# Editing a nanobody against a bacterial helicase

The target is a bacterial helicase, possibly a single domain of it: MPKLNTFDVVIRTGARGPGAAPKWSINGFVVDFEQSKGGTGPGETFEGTANPGSFPHTLLIRGPESGAWDIEEARITYFTQGDQPYAVRLGAVTLDADADLNIWYERPQKVFDV

The starting nanobody (numbered sequentially, like the target): QVQLQESGGGLVQAGGSLRLSCAASGSISSNYIMTWYRQAPGKQREWVATMNLNGGKSYASSVEGRFTLSRDNAKNTVYLQMNSLKPEDTAVYYCNLFEGFDDYWGQGTQVTVSS

Nothing here has been assayed, so every structure and every effect on binding is a model's prediction.

## Candidate 1: N31W/N52Y

The predicted affinity of N31W/N52Y comes out far behind the starting design, our reference. In CDR1, N31 hydrogen-bonds to target K37 and E47, whereas W31 only lies against them and their neighbors. In CDR2, Y52 keeps contact with target F79 but loses the hydrogen bond to D8, and binder N54 lets go of target Q35. Trading these polar contacts for aromatic bulk probably explains the drop.

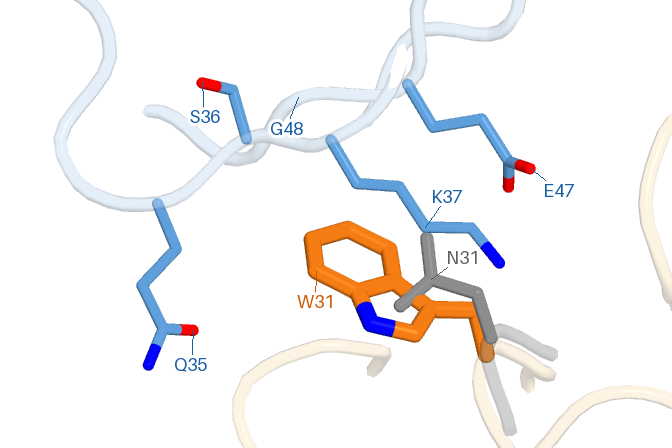
N31W beside target Q35, K37 and E47, with the old side chain gray, the new one orange and target residues blue. Throughout, dashed lines are the polar contacts of just the one model drawn; a bond that most other predictions lack is treated as absent in the text.

## Candidate 2: N31D/F98W

For N31D/F98W, predicted affinity stays about level, and the reference stands. D31 forms a salt bridge with target K37 but also sits near the negative E47, so attraction and repulsion may cancel. In CDR3, W98 rests against target R75 as F98 does. Binder S30 gains a hydrogen bond to target E47, while binder D103 loses its salt bridge to R75.

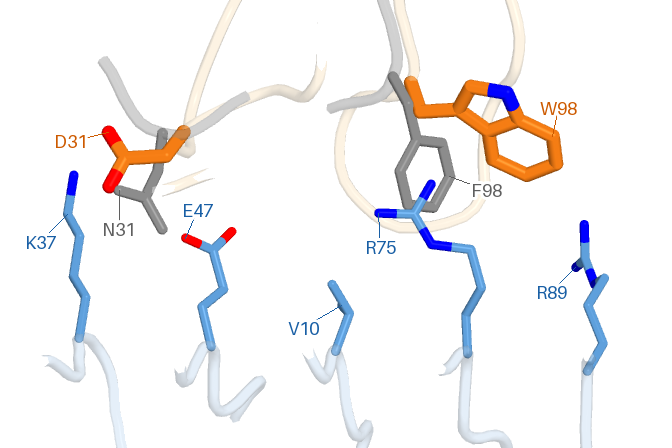
N31D and F98W with target K37, E47 and R75.

## Candidate 3: T50V/N54L

The modelled interface after T50V/N54L is plausibly much less stable. V50 keeps the threonine's contacts with target F79 and P85. L54 still touches target Q35 and T49, but cannot hydrogen-bond to Q35. Binder N52, between these CDR2 edits, also loses its hydrogen bond to target D8, an indirect effect that may be the real cost.

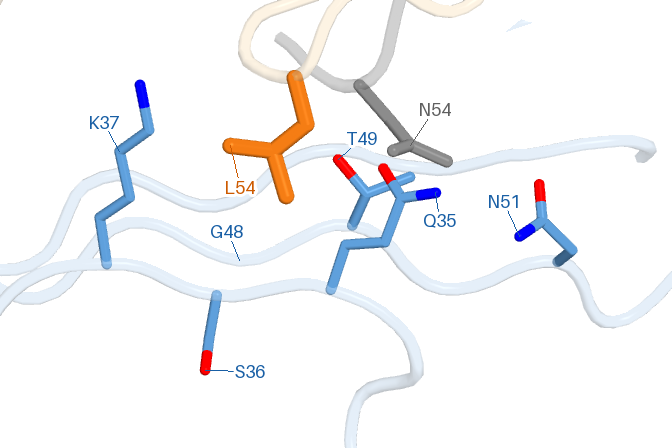
N54L near target Q35, T49 and N51.

## Candidate 4: N54A/G56Q

With the reference as the baseline, N54A/G56Q raises predicted affinity. The small A54 gives up the hydrogen bond to target Q35 and keeps contact with T49. Where G56 has no lasting contact, glutamine reaches out and hydrogen-bonds to target N51. That could drive the gain, though neither edit is tried alone, and the Q35 bond looks dispensable. Both edits carry forward into the new reference.

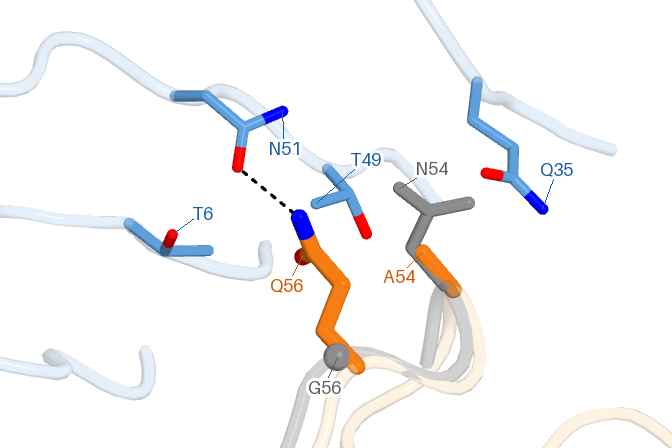
N54A and G56Q with target Q35, T49 and N51.

## Candidate 5: F98D/F101N

F98D/F101N is predicted to hurt binding badly. F101, in CDR3, lies across target V10, I11, R12, E73 and A74, and its backbone hydrogen-bonds to R89. N101 only grazes R89. D98 gains a salt bridge to target R75, but binder D103 loses its own, and binder N31 leaves target E47. A relocated ion pair seems poor compensation for the surface the ring covers.

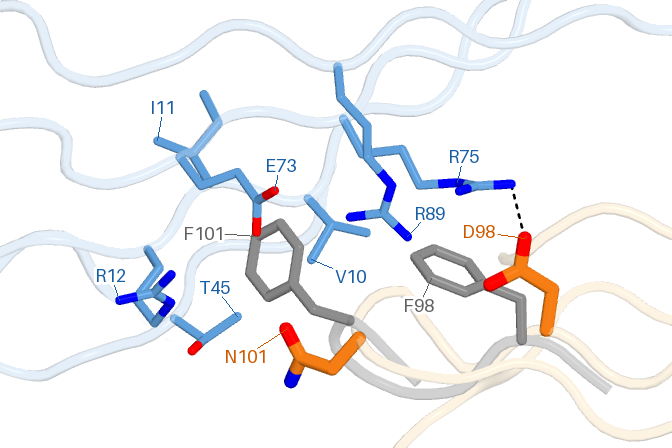
F101N and F98D with target V10, R12, E73, R75 and R89.

## Candidate 6: N31Y/T50I/N52Y

Set against the reference, N31Y/T50I/N52Y comes out far behind in predicted affinity. The model cannot place this variant reliably, so its contacts are unknown. The edits enlarge three interface residues and remove the amides that hydrogen-bond to target E47 and D8. Crowding and lost polar contacts are both reasonable suspects.

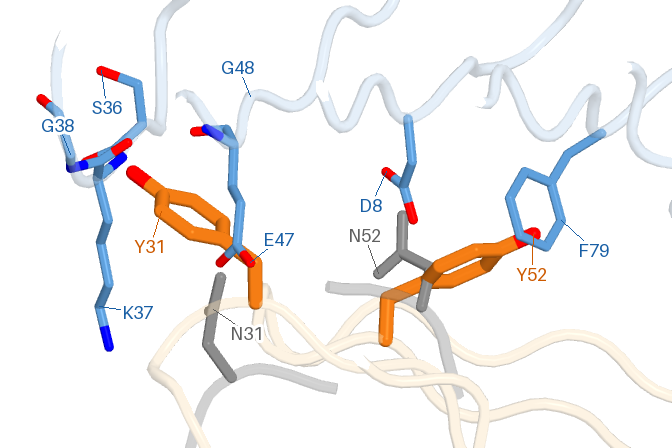
N31Y and N52Y, laid onto the earlier design's pose, near target D8, K37, E47 and F79.

## Candidate 7: S30A/G100I

For S30A/G100I, predicted affinity falls sharply. A30 loses the serine's faint contact with target K37, and binder N31 sits less snugly against target E47. I100, like the glycine, only brushes target V10 and E47. These small shifts don't explain so large a loss.

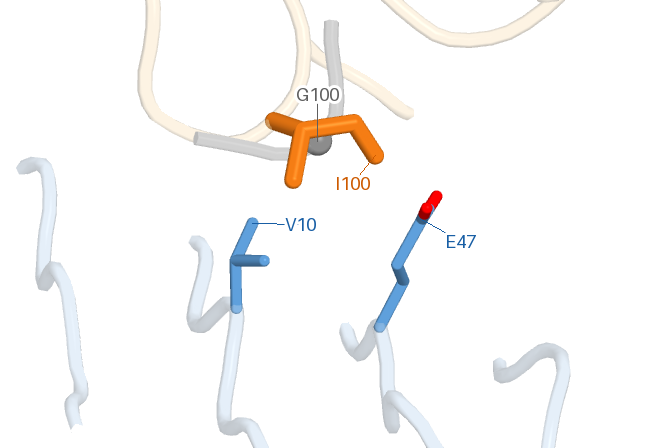
G100I beside target V10 and E47.

## Candidate 8: I33V/S58P/D103E

After I33V/S58P/D103E, the modelled interface is plausibly less stable. I33, in CDR1, sits against target D8 and T77, while valine, one carbon smaller, hardly reaches D8. E103 keeps the negative charge but loses the salt bridge to target R75. Proline at CDR2 position 58 firms up a light contact with target F79, apparently too little to offset those losses.

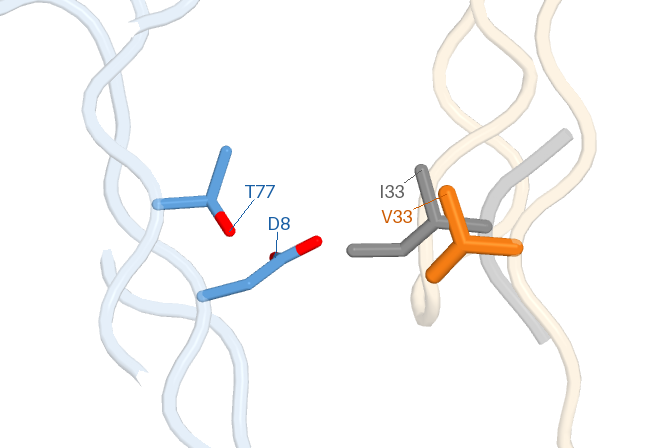
I33V with target D8 and T77.

## Candidate 9: G55V/F98L

G55V/F98L keeps predicted affinity near baseline, so neither edit is retained. Position 55 has no lasting target contact either way. L98 leans on target R75 as phenylalanine does, suggesting that an aromatic ring is optional there. Binder N31 gains a hydrogen bond to target K37, and binder D103 loses its salt bridge, as in candidate 2, without a net penalty.

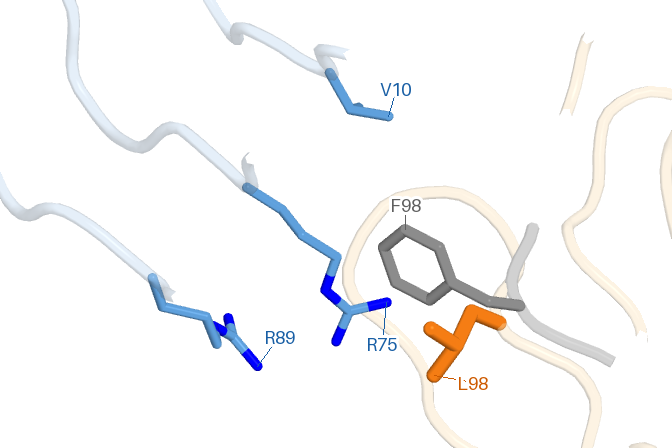
F98L near target V10, R75 and R89.

## Candidate 10: T50Y/A54P/F101T

T50Y/A54P/F101T is expected to hurt binding severely. No trustworthy binding mode emerges, so we can only reason from the old contacts. Tyrosine adds bulk where T50 meets target F79 and P85, proline constrains CDR2 beside target T49, and threonine offers far less surface than F101. Any of these could be responsible.

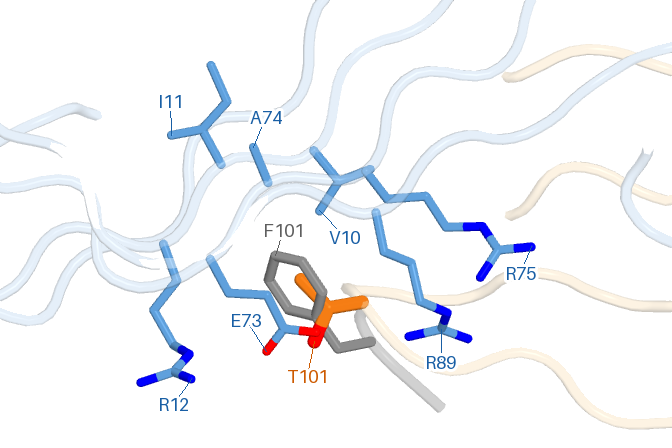
F101T with target V10, R12, E73 and R75.

## Candidate 11: I28V/N31T/G100L

The computed affinity of I28V/N31T/G100L comes out about even, leaving the reference in place. Position 28 stays clear of the target. T31 preserves the hydrogen bond to target E47, so a small hydroxyl seems able to replace the amide, and binder S30 gains a bond to target K37. L100 only skims target V10, T45 and E47.

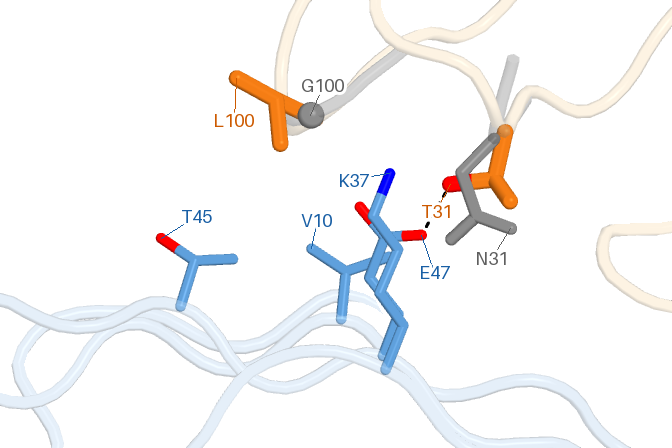
N31T and G100L with target V10, K37, T45 and E47.

## Candidate 12: N52Y/S58K

For N52Y/S58K, predicted affinity falls steeply, and the docking is too uncertain to read. In the reference, S58 just brushes target F79 and P85, while N52 hydrogen-bonds to target D8 and lies against F79. Every candidate with N52Y has suffered a large drop, suggesting that tyrosine fits this spot poorly, although it always comes with other edits.

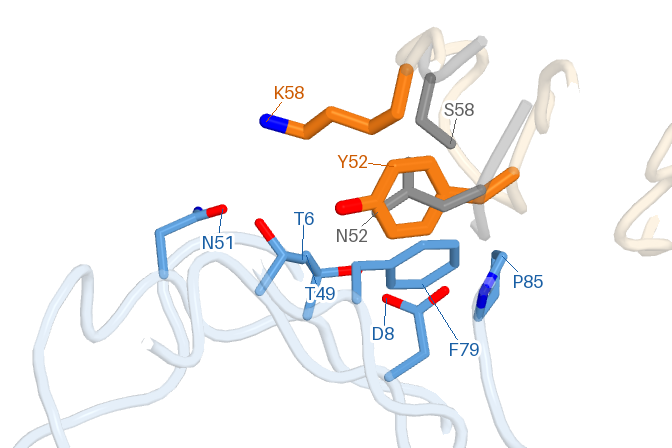
N52Y and S58K near target D8, F79 and P85.

## Candidate 13: F98R/F101W

The modelled interface after F98R/F101W is plausibly far less stable. R98 puts a positive charge beside target R75, and binder D103 loses its salt bridge there. W101 still covers target V10, E73 and A74 and touches R75 and R89, but loses I11, R12 and the backbone hydrogen bond to R89. Charge repulsion, an oversized ring or both may be at fault.

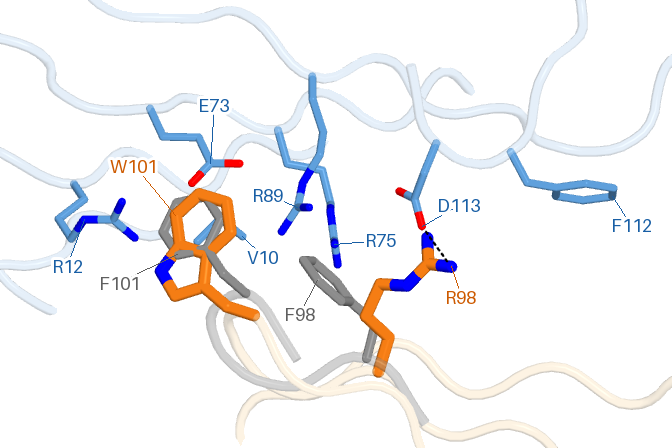
F101W and F98R with target V10, R12, E73, R75 and R89.

## Candidate 14: S30L/Q56V/D103N

Relative to the reference, S30L/Q56V/D103N lowers predicted affinity. None of the new side chains holds a lasting contact. V56 cannot hydrogen-bond to target N51, neutral N103 cannot form a salt bridge with target R75, and L30 loses a faint touch on target K37. Binder N31 also switches its hydrogen bond from target E47 to K37. The result fits a useful role for Q56 without isolating it.

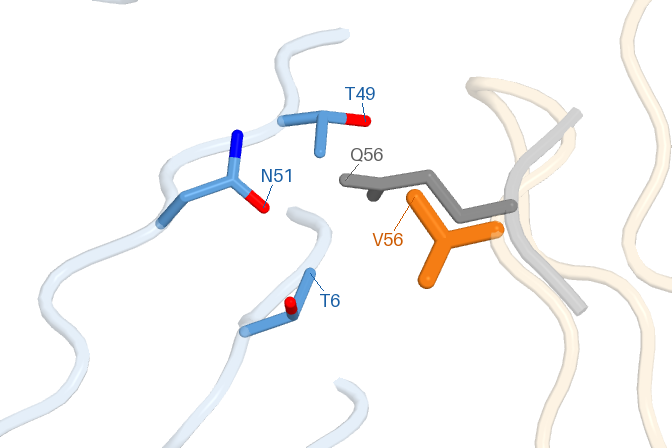
Q56V near target T6, T49 and N51.

## Candidate 15: F101S/D103E

F101S/D103E is predicted to hurt binding greatly. S101 hydrogen-bonds to target E73 but gives up the ring's broad contact and the backbone bond to target R89. E103 again misses target R75. Since D103E also appears in the milder loss of candidate 8, the missing phenylalanine is the likelier main cause.

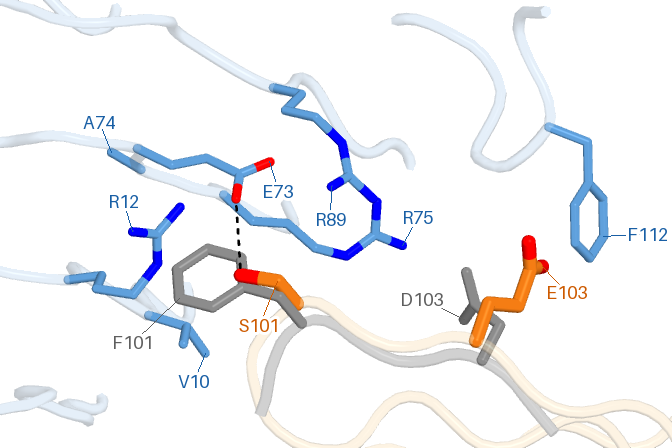
F101S and D103E with target V10, E73, R75 and R89.

## Candidate 16: M34L/G55E/G100L

The predicted affinity of M34L/G55E/G100L comes out ahead of the reference. Positions 34 (CDR1) and 55 (CDR2) make no lasting target contact before or after. L100 adds a glancing contact with target T45 to those with V10 and E47, as it does in the neutral candidate 11. The contacts don't explain this gain, though a change in loop shape or flexibility is conceivable. All three edits join the reference.

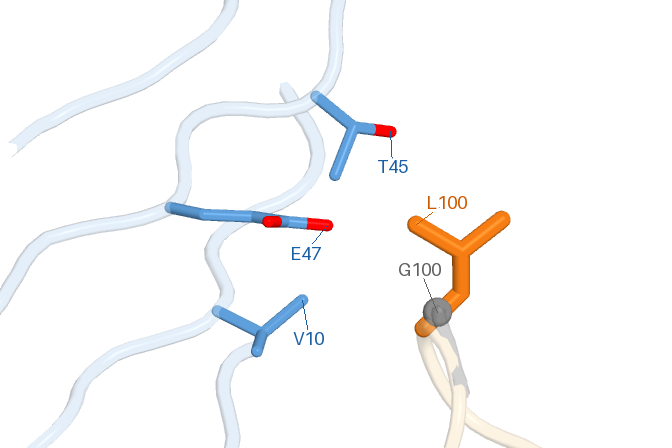
G100L beside target V10, T45 and E47.

## Candidate 17: A54F/F101E

For A54F/F101E, predicted affinity falls a long way. F54 extends the alanine's contacts with target Q35 and T49 to S36, K37 and G48. E101 forms a salt bridge with target R12 but sits near the negative E73, and its backbone bond moves from target R89 to R75. Binder D103 also loses its salt bridge. The new contacts apparently cannot replace the ring at 101.

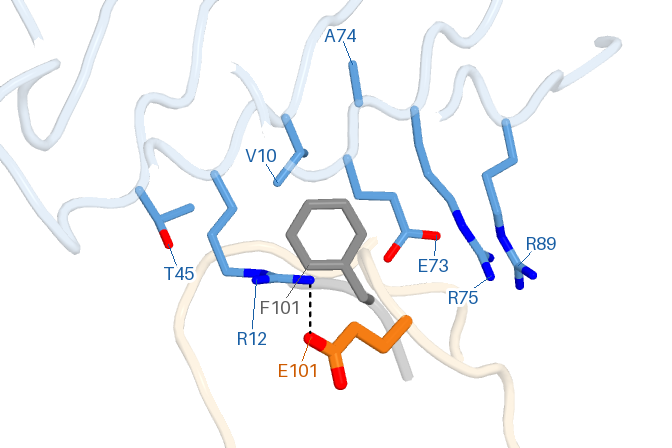
F101E with target R12, E73, R75 and R89.

## Candidate 18: S30N/I33V

After S30N/I33V, the modelled interface is plausibly much less stable. In the current reference, S30 hydrogen-bonds to target E47, and N30 loses that bond. V33 again loses target T77 and scarcely reaches D8. Both edits are chemically conservative, which suggests that CDR1 depends on side chains of just the right length.

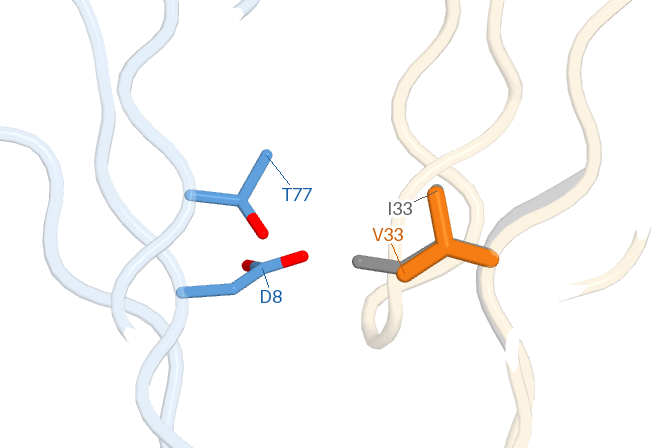
I33V next to target D8 and T77.

## Candidate 19: S29D/F101A

Against the reference, S29D/F101A greatly lowers predicted affinity. D29 loses the serine's backbone hydrogen bond to target K37, and binder N31 loses its bond to target E47. A101 only grazes target E73 and R89. Binder F98, E99 and L100 pick up contacts nearby, but these seem unable to make up for the missing ring and the loosened CDR1.

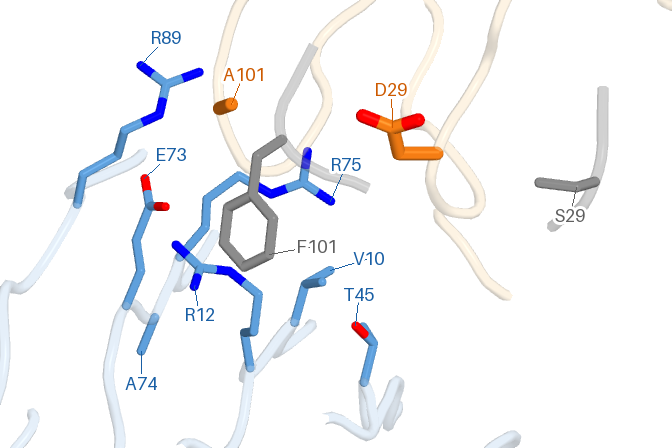
F101A and S29D with target V10, R12, E73 and R89.

## The final design and what the target wants

The best design is candidate 16, which carries M34L/N54A/G55E/G56Q/G100L: QVQLQESGGGLVQAGGSLRLSCAASGSISSNYILTWYRQAPGKQREWVATMNLAEQKSYASSVEGRFTLSRDNAKNTVYLQMNSLKPEDTAVYYCNLFELFDDYWGQGTQVTVSS

It is predicted to bind far better than the starting nanobody, and its interface is modelled with confidence.

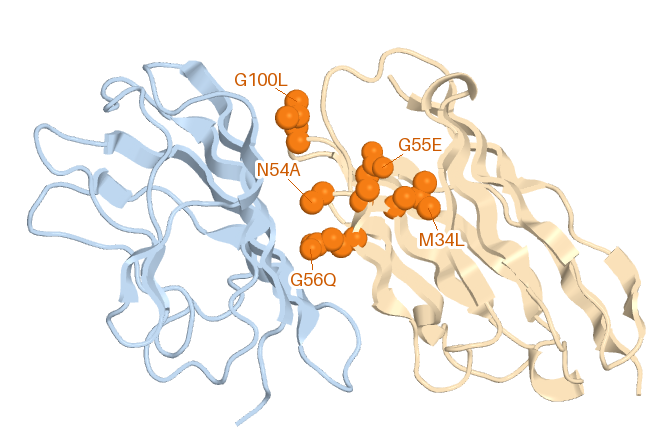
The whole final complex, with the target pale blue, the binder pale orange and side chains that differ from the start as orange spheres.

In CDR3, the predictions favor phenylalanine at 101, lying across target V10, I11, R12, E73, A74 and R75 with a backbone bond to R89. Every candidate replacing it fares much worse, though each has other edits too. Position 98 appears to accept leucine or tryptophan against target R75, while both charged replacements occur in large predicted losses. At 103, only aspartate among the residues tried pairs with R75, but that bridge can go without a net cost.

In CDR2, they favor N52 and the L53 backbone hydrogen-bonding to target D8, with T50 against target F79 and framework W47 against target Q84 and P85. A small residue at 54, beside target Q35 and T49, goes well with a glutamine at 56 that reaches target N51.

In CDR1, they favor small polar residues at 29 to 31, facing target K37 and E47, and a full isoleucine at 33 against target D8 and T77. L34, E55 and L100 are favored as a set, for reasons the contacts leave open.

Overall, the predictions argue against aromatic bulk at binder positions 31 and 52, shortening I33, and trading the F101 ring for a single hydrogen bond or salt bridge.